# Reviewing a minibinder against a PHP family histidinol phosphatase

An arginine stood out on a helix of the target, a PHP family histidinol phosphatase from Alphaproteobacteria. In the starting complex it lay against a leucine of the 67-residue minibinder while also pairing with the binder's acidic loop. All structures and outcomes here were computed, and candidates were ranked by their predicted interfaces, with no affinity measured.

Target sequence: MNRTLNVVLHAHSLWSYDGHWTLAEIADFFGARGVDVVMMSEHDTGFEPASFDDYRAECASASTGKCTLVPGIEYSSPDNDIHILTWGLDHFLSEHQPVLETLQKVKSAGGVAIFAHPVRRQAYLKFEEAFVPYLDGIEVWNRKSDGVAPGKEAKSLIAKSGLSATVGVDFHHIRHYWPLTHRTNVSGDDLEQELVRAIRERRLQPMLMGRSILNAQDEISTPLSEVLEKLRRGLKRLRPGSGSKNNKKAGKR

Starting binder: LDLDEFFAALADPDNGLEKTLAFLDRNAGESPLTQLILFTLFYIVLNLDDDDEASEDDKYFDERMGR

Co-folded model of the target and the binder:
Amino acid sequence: MNRTLNVVLHAHSLWSYDGHWTLAEIADFFGARGVDVVMMSEHDTGFEPASFDDYRAECASASTGKCTLVPGIEYSSPDNDIHILTWGLDHFLSEHQPVLETLQKVKSAGGVAIFAHPVRRQAYLKFEEAFVPYLDGIEVWNRKSDGVAPGKEAKSLIAKSGLSATVGVDFHHIRHYWPLTHRTNVSGDDLEQELVRAIRERRLQPMLMGRSILNAQDEISTPLSEVLEKLRRGLKRLRPGSGSKNNKKAGKR
Amino acid sequence: LDLDEFFAALADPDNGLEKTLAFLDRNAGESPLTQLILFTLFYIVLNLDDDDEASEDDKYFDERMGR
């Protein structure tokens, strides 16, 4: 059966040290908002390898008739500057390994990998051409780290690498919600397998409020969001008492 | 579009997040520009002084790595 799905990428539950919601709460929240699948991405930091099967089982049991949770891990580089979103593995790798080693193991195991939030901690400066054969995409817009528009350094990496753009909520708490999804078609019933295949085949269409963020040339085009981000940054610089507030914040630290 | 309701929800210290999201859901039929403005205000209010998301991750990472 051929189905069109709305898919959220990049979310953290209580399986992550900084997640605030159970998997069931996440499935209910996104399901109520028309999301058919959440591709979960728990932190590798502090993740017990022997718990991976329990994590997969809990994703399955917390899935609802409206929203399926697909298990995944966000692996960190040793210095925590680079994060890699991964799906399609039946086991946990190792926490905090060199990026290329993680990428090679993911591909060897038949999984998929996305370079997360390139602007965060200036990860784009540590992007290597050697990663490209092992990546299935780059997260051009991460709600948690990029503000209200895609990051220009992430757009530059996409242009240079030729990798597909994805979007990420990076959900940890209700405050991180933003209507960023992906549209794709699937024909099988195993949604984990179907969505891993869709990512590998670069068939996720990134969406904002149900509208494509790619123009007819498959280029990222978010002019309204970009104007709002410029206004947001401009207002931040013009706030009354910015110097005084900075002194207050320094005193509080 | 009831902006008084929107700003009252944003200002509610107990249930503001849930009320604001419910308001945004009920007004999903508004123009794309209107929706982006409302979501941007939601973002701004929630993140007034909060640049610390990476800091929370950094603290946990440092403690685990013995730094």

That arginine was Arg175. Binder helix 2 lay beside it, helix 3 covered a largely hydrophobic surface around target Trp178 and Met209, and helix 4 reached the target loops bearing Tyr17, Asn80 and His96. Each candidate was made from, and compared with, the best design so far, called the parent.

## Helices 3 and 4 and the acidic loop between them

The first candidate combined Q35I+D58W+R64S. Binder Gln35 had rested on target Met209, Asp58 had formed a salt bridge with target Arg121, and Arg64 had paired with target Glu95 while lying over Thr45 and Gly46. The candidate was predicted to bind more weakly. It could not be placed reliably on the target, so its contacts were unknown. Lost charge pairing was a plausible cause, but no single substitution could be blamed.

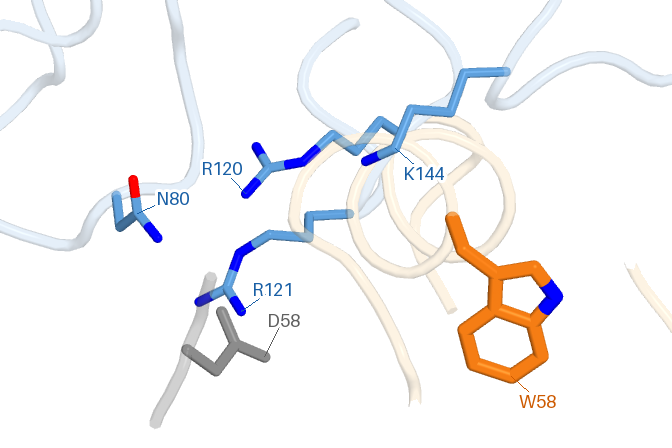
D58W, overlaid on the parent's pose near target Asn80, Arg120, Arg121 and Lys144, with the old side chain gray, the new one orange and target residues blue. Dashes in these pictures mark polar contacts in a single prediction; some don't hold up in repeat predictions, and the text doesn't count them.

R64K altered only the binder arginine that met target Thr45, Gly46 and Glu95. The prediction was essentially unchanged, and the parent stayed. Lys64 retained just the Thr45 contact, suggesting that the Glu95 salt bridge was dispensable.

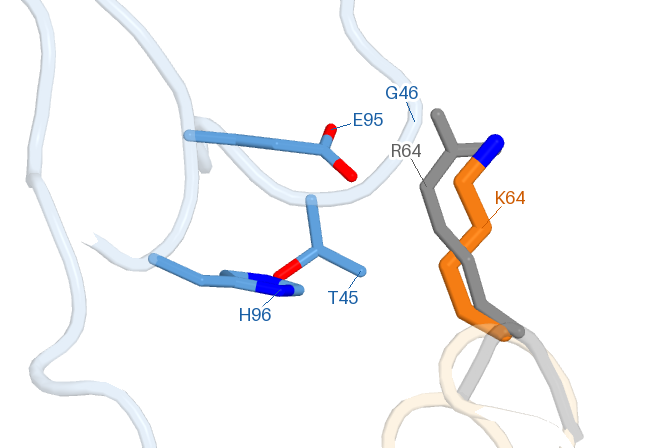
R64K beside target Thr45, Gly46, Glu95 and His96.

In the binder loop, D51K reversed the charge of an aspartate paired with target Lys236. This candidate scored level with the parent and was not kept. Lys51 found no stable partner, and may simply have turned toward solvent.

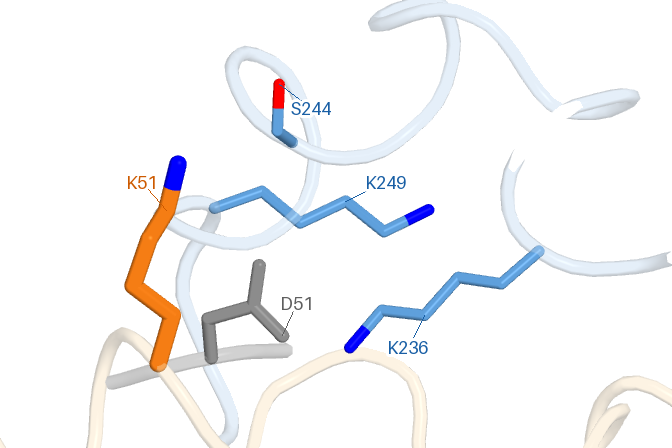
D51K with target Lys236, Ser244 and Lys249.

D50K made the same reversal one position earlier, where the aspartate formed a salt bridge with target Arg175. The modelled interaction got weaker, and no dependable binding pose emerged. A lysine there probably replaced attraction to Arg175 with repulsion. Adjacent acidic residues thus differed in what they tolerated.

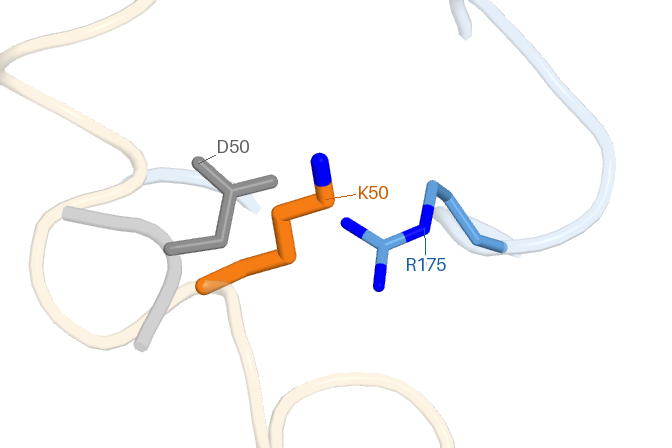
D50K next to target Arg175.

On helix 3, F39N replaced a ring nestled against target Tyr177, Trp178, Pro179 and Met209. The substitution was expected to reduce affinity. The binder's placement became uncertain, likely because a small polar amide could not cover this hydrophobic patch as phenylalanine had.

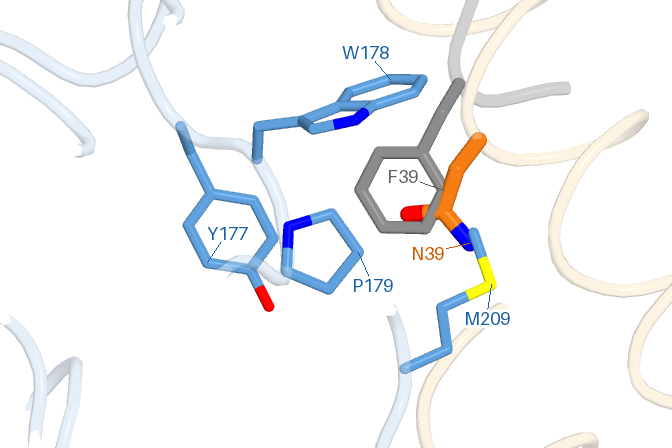
F39N among target Tyr177, Trp178, Pro179 and Met209.

D57H changed a helix 4 aspartate that sat close to another negative charge, target Asp18. The candidate came out ahead in the prediction and became the parent. His57 lay against target His43 and hydrogen-bonded to Asn80, while elsewhere binder Asp49 gained a salt bridge to target Arg239 and binder Glu53 lost its link to Arg175. Relief of charge repulsion and the new contacts may both have helped in this background.

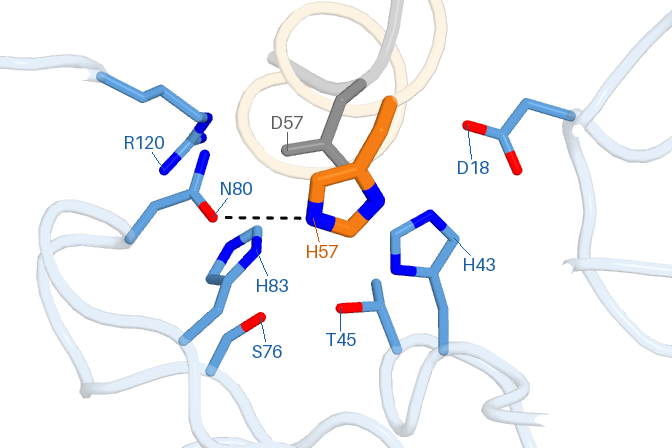
D57H surrounded by target Asp18, His43, Asn80, His83 and Arg120.

R64H put histidine in place of the arginine that now touched target Gly46 and paired with Glu95. Predicted binding held steady, so arginine was retained. His64 contacted target Thr45 and Glu95 and hydrogen-bonded to the latter, apparently a fair exchange for the salt bridge.

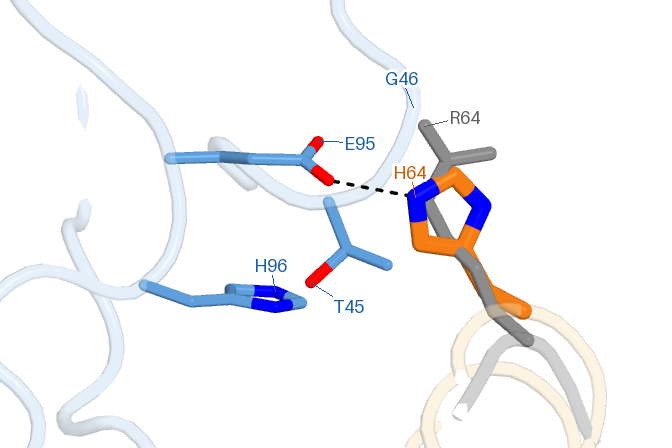
R64H near target Thr45, Gly46, Glu95 and His96.

## The Ile174 surface and the loops around Asn80

L17P substituted a helix 2 leucine that leaned on target Ile174 and Arg175. The candidate was predicted to bind more tightly and was carried forward. Pro17 touched only Ile174, but binder Asn47 gained a hydrogen bond to the Arg175 backbone, and binder Leu33 and Leu36 met target Leu224 and Leu228, respectively. The Asp49 salt bridge disappeared. Proline's own contact did not explain the gain, which may have come from a subtle reseating of the binder.

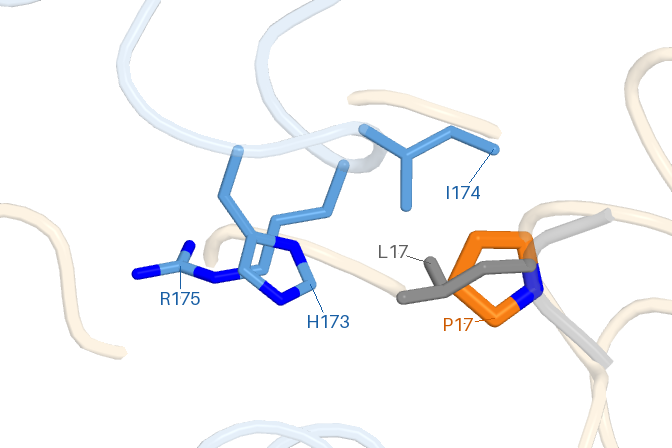
L17P alongside target His173, Ile174 and Arg175.

F61W enlarged the helix 4 ring that sat against target Ser76, Asp79, Asn80 and His96. It scored below the parent in the prediction. Trp61 kept those neighbours and added Pro78, yet the binder lost its contacts from Asn47 to target Arg175, Asp51 to target Lys236, and Met65 to target His96. The bulkier ring may have been accommodated at the expense of the fit elsewhere.

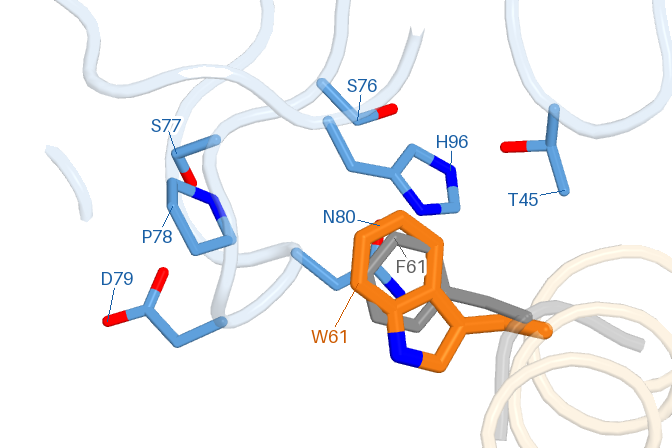
F61W against target Ser76, Pro78, Asp79, Asn80 and His96.

E53D shortened a loop glutamate that, in this parent, again paired with target Arg175. The modelled interaction was about as strong as before, and the substitution was set aside. Asp53 touched target Lys144 and hydrogen-bonded to His176, which perhaps offset the loss of its own salt bridge and that of binder Asp51.

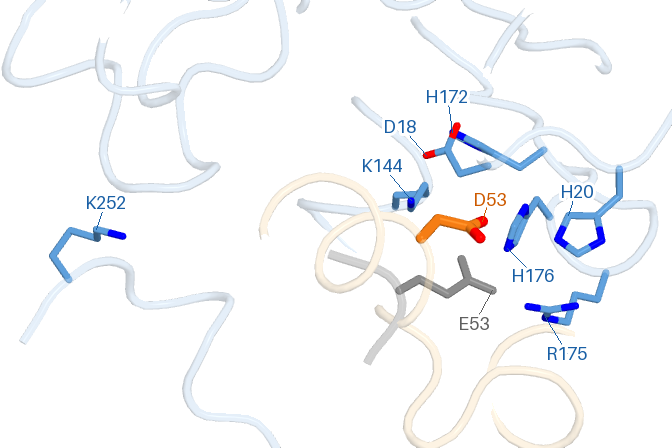
E53D with nearby target residues including Lys144, Arg175 and His176.

## Helices 2 and 3, from target Phe29 to Arg232

G16T+Y43D+D58E spanned three binder helices. Gly16 had no consistent target contact. Tyr43 had hydrogen-bonded to the backbone of target Arg143 and fitted among that residue, Gly147, Val148, Trp178 and Arg232. Binder Asp58 had engaged target Asn80, Arg120 and Arg121. The combination came out behind in the prediction. Asp43 formed salt bridges with Arg143 and Arg232, Glu58 kept only Arg121, and Thr16 remained unengaged. Charge pairing probably could not replace the tyrosine's close fit, although that substitution was never tested alone.

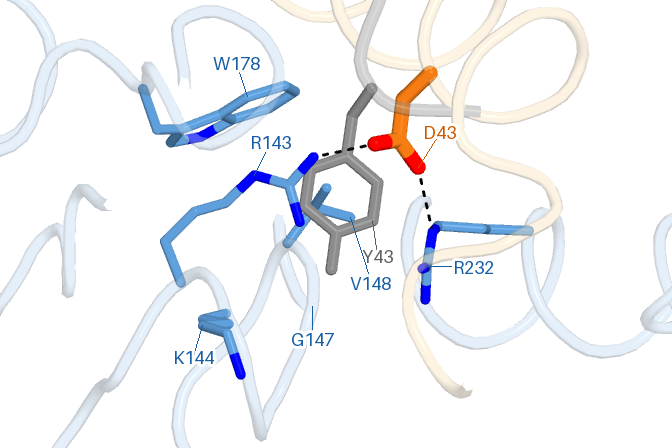
Y43D amid target Arg143, Gly147, Val148, Trp178 and Arg232.

L21V trimmed the helix 2 leucine facing target Phe29, Ile174 and Tyr177. The change was expected to enhance affinity, and this candidate became the parent. Val21 touched the same residues, while binder Pro17 lost contact with Ile174. The contacts offered no clear explanation, though a smaller hydrophobic side chain may have fitted more comfortably.

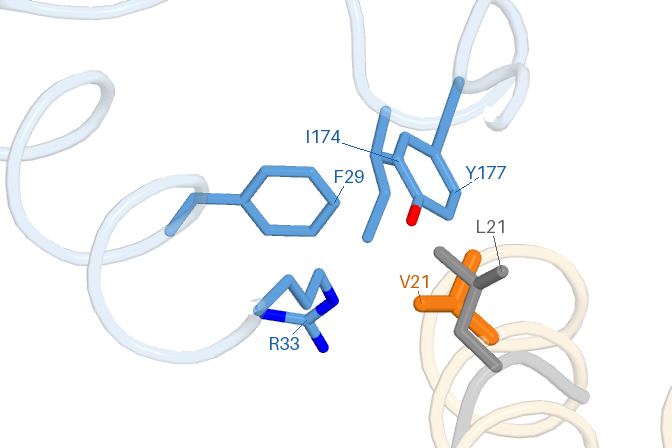
L21V facing target Phe29, Arg33, Ile174 and Tyr177.

I44W introduced a large ring on helix 3, where isoleucine had rested on target Arg232. Predicted binding weakened. Trp44 contacted target Leu235 instead, possibly because the indole was too bulky for the space that isoleucine had occupied.

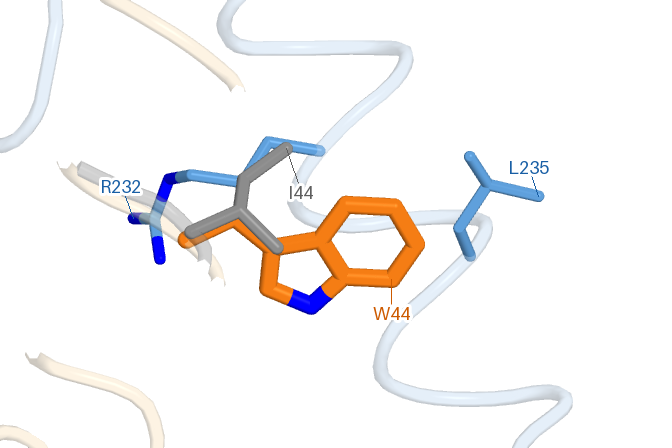
I44W beside target Arg232 and Leu235.

## Around Arg175 and the ends of the interface

L46F+H57D+R64Y paired two aromatic substitutions with a return to the starting aspartate. Binder Leu46 had touched target Arg175, His57 had met target His43 and Asn80, and Arg64 had covered target Thr45 and Gly46 while pairing with Glu95. The modelled interaction got stronger, and all three substitutions were carried forward.

Phe46 made a backbone hydrogen bond to Arg175. Tyr64 spread across Thr45, Gly46, Glu95 and His96 and hydrogen-bonded to Glu95, a plausible fit for a ring with a polar tip. Asp57 was again close to target Asp18, but now formed a salt bridge with Arg120 and a hydrogen bond to Tyr17, which may have compensated. Binder Leu48 also engaged target Arg232. No substitution could be credited individually, and the result did not establish that aspartate was preferable to histidine.

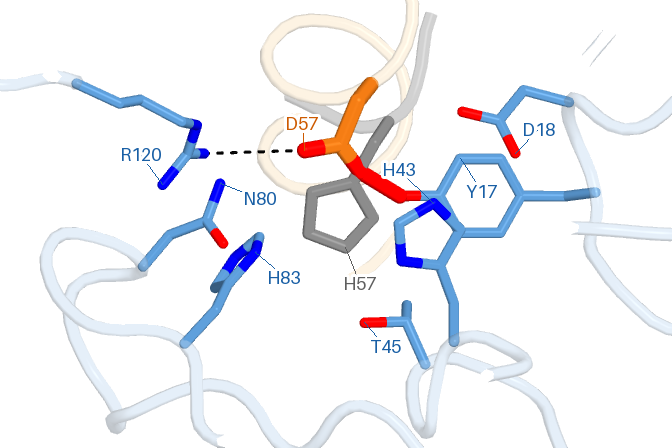
H57D among target Tyr17, Asp18, His43, Asn80 and Arg120.

F42Y added a hydroxyl to a helix 3 ring lying against target Arg175. The prediction showed no appreciable difference, and phenylalanine stayed. Tyr42 preserved that contact and hydrogen-bonded to the backbone of target Ile174 and Arg175. These bonds may only have repaid the cost of removing water from the polar groups.

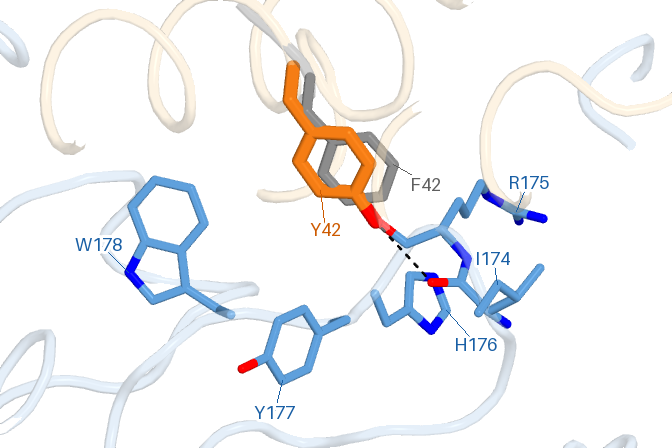
F42Y next to target Ile174, Arg175, His176, Tyr177 and Trp178.

P32N+D52Y+E53Q altered helix 3 and the loop. Binder Pro32 had touched target Arg211, Asp52 had paired with target Lys236, and Glu53 had no lasting partner in this parent. The candidate was predicted to bind more weakly. Asn32 still met Arg211, Tyr52 made no stable contact, and Gln53 only grazed target Asp18, Lys144 and Arg175. Binder Thr40 and Ile44 also lost their hold on target Leu228 and Leu235. Removing negative charge beside a basic surface was a likely contributor, but the three effects could not be separated.

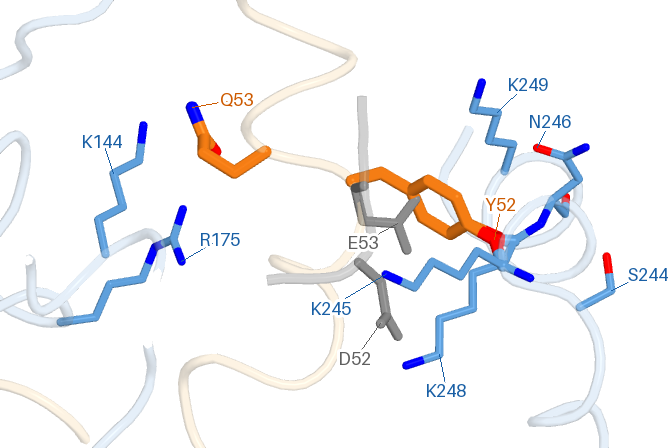
D52Y+E53Q near target Lys144, Arg175, Lys245 and Lys248, with the parent overlaid on the candidate's pose.

## The interface as a whole

The best design overall was the L46F+H57D+R64Y candidate, which differed from the start by L17P+L21V+L46F+R64Y. It scored far above the starting binder in the prediction, and its interface was modelled with confidence.

Final binder: LDLDEFFAALADPDNGPEKTVAFLDRNAGESPLTQLILFTLFYIVFNLDDDDEASEDDKYFDEYMGR

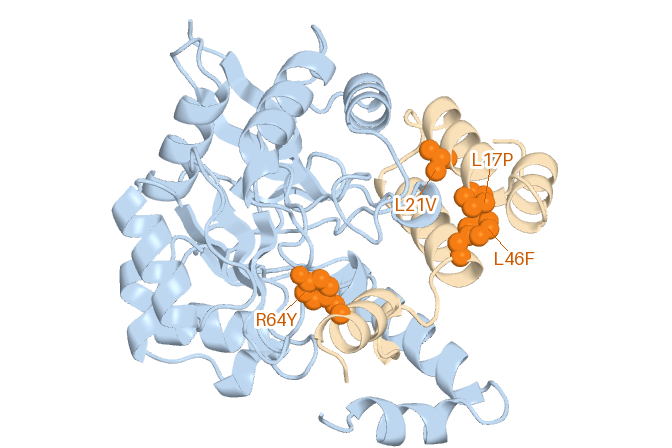
The final complex, with the target pale blue, the binder pale orange and side chains that differ from the start shown as orange spheres.

The predictions favored an aromatic centre on binder helix 3, with Phe39 on the target's Tyr177, Trp178, Pro179 and Met209 patch and, on less direct evidence, Tyr43 between target Arg143 and Arg232. On helix 2 they preferred compact nonpolar residues, Pro17 and Val21. They also favored an acidic loop facing the target's basic residues, most clearly Asp50 opposite Arg175, while positions 51 and 53 each tolerated a single substitution. On helix 4, the best design set Asp57 and Asp58 by target Arg120 and Arg121, and Phe61 and Tyr64 by target His96. Histidine also served at 57, and Tyr64 and Phe46 were supported only as part of a combination.

The predictions disfavored a small polar residue at binder position 39, a positive charge at 50, and tryptophan at 44 or 61. Combinations that replaced Tyr43, Asp58, or Asp52 and Glu53 together also fell behind, so those side chains were best left in place.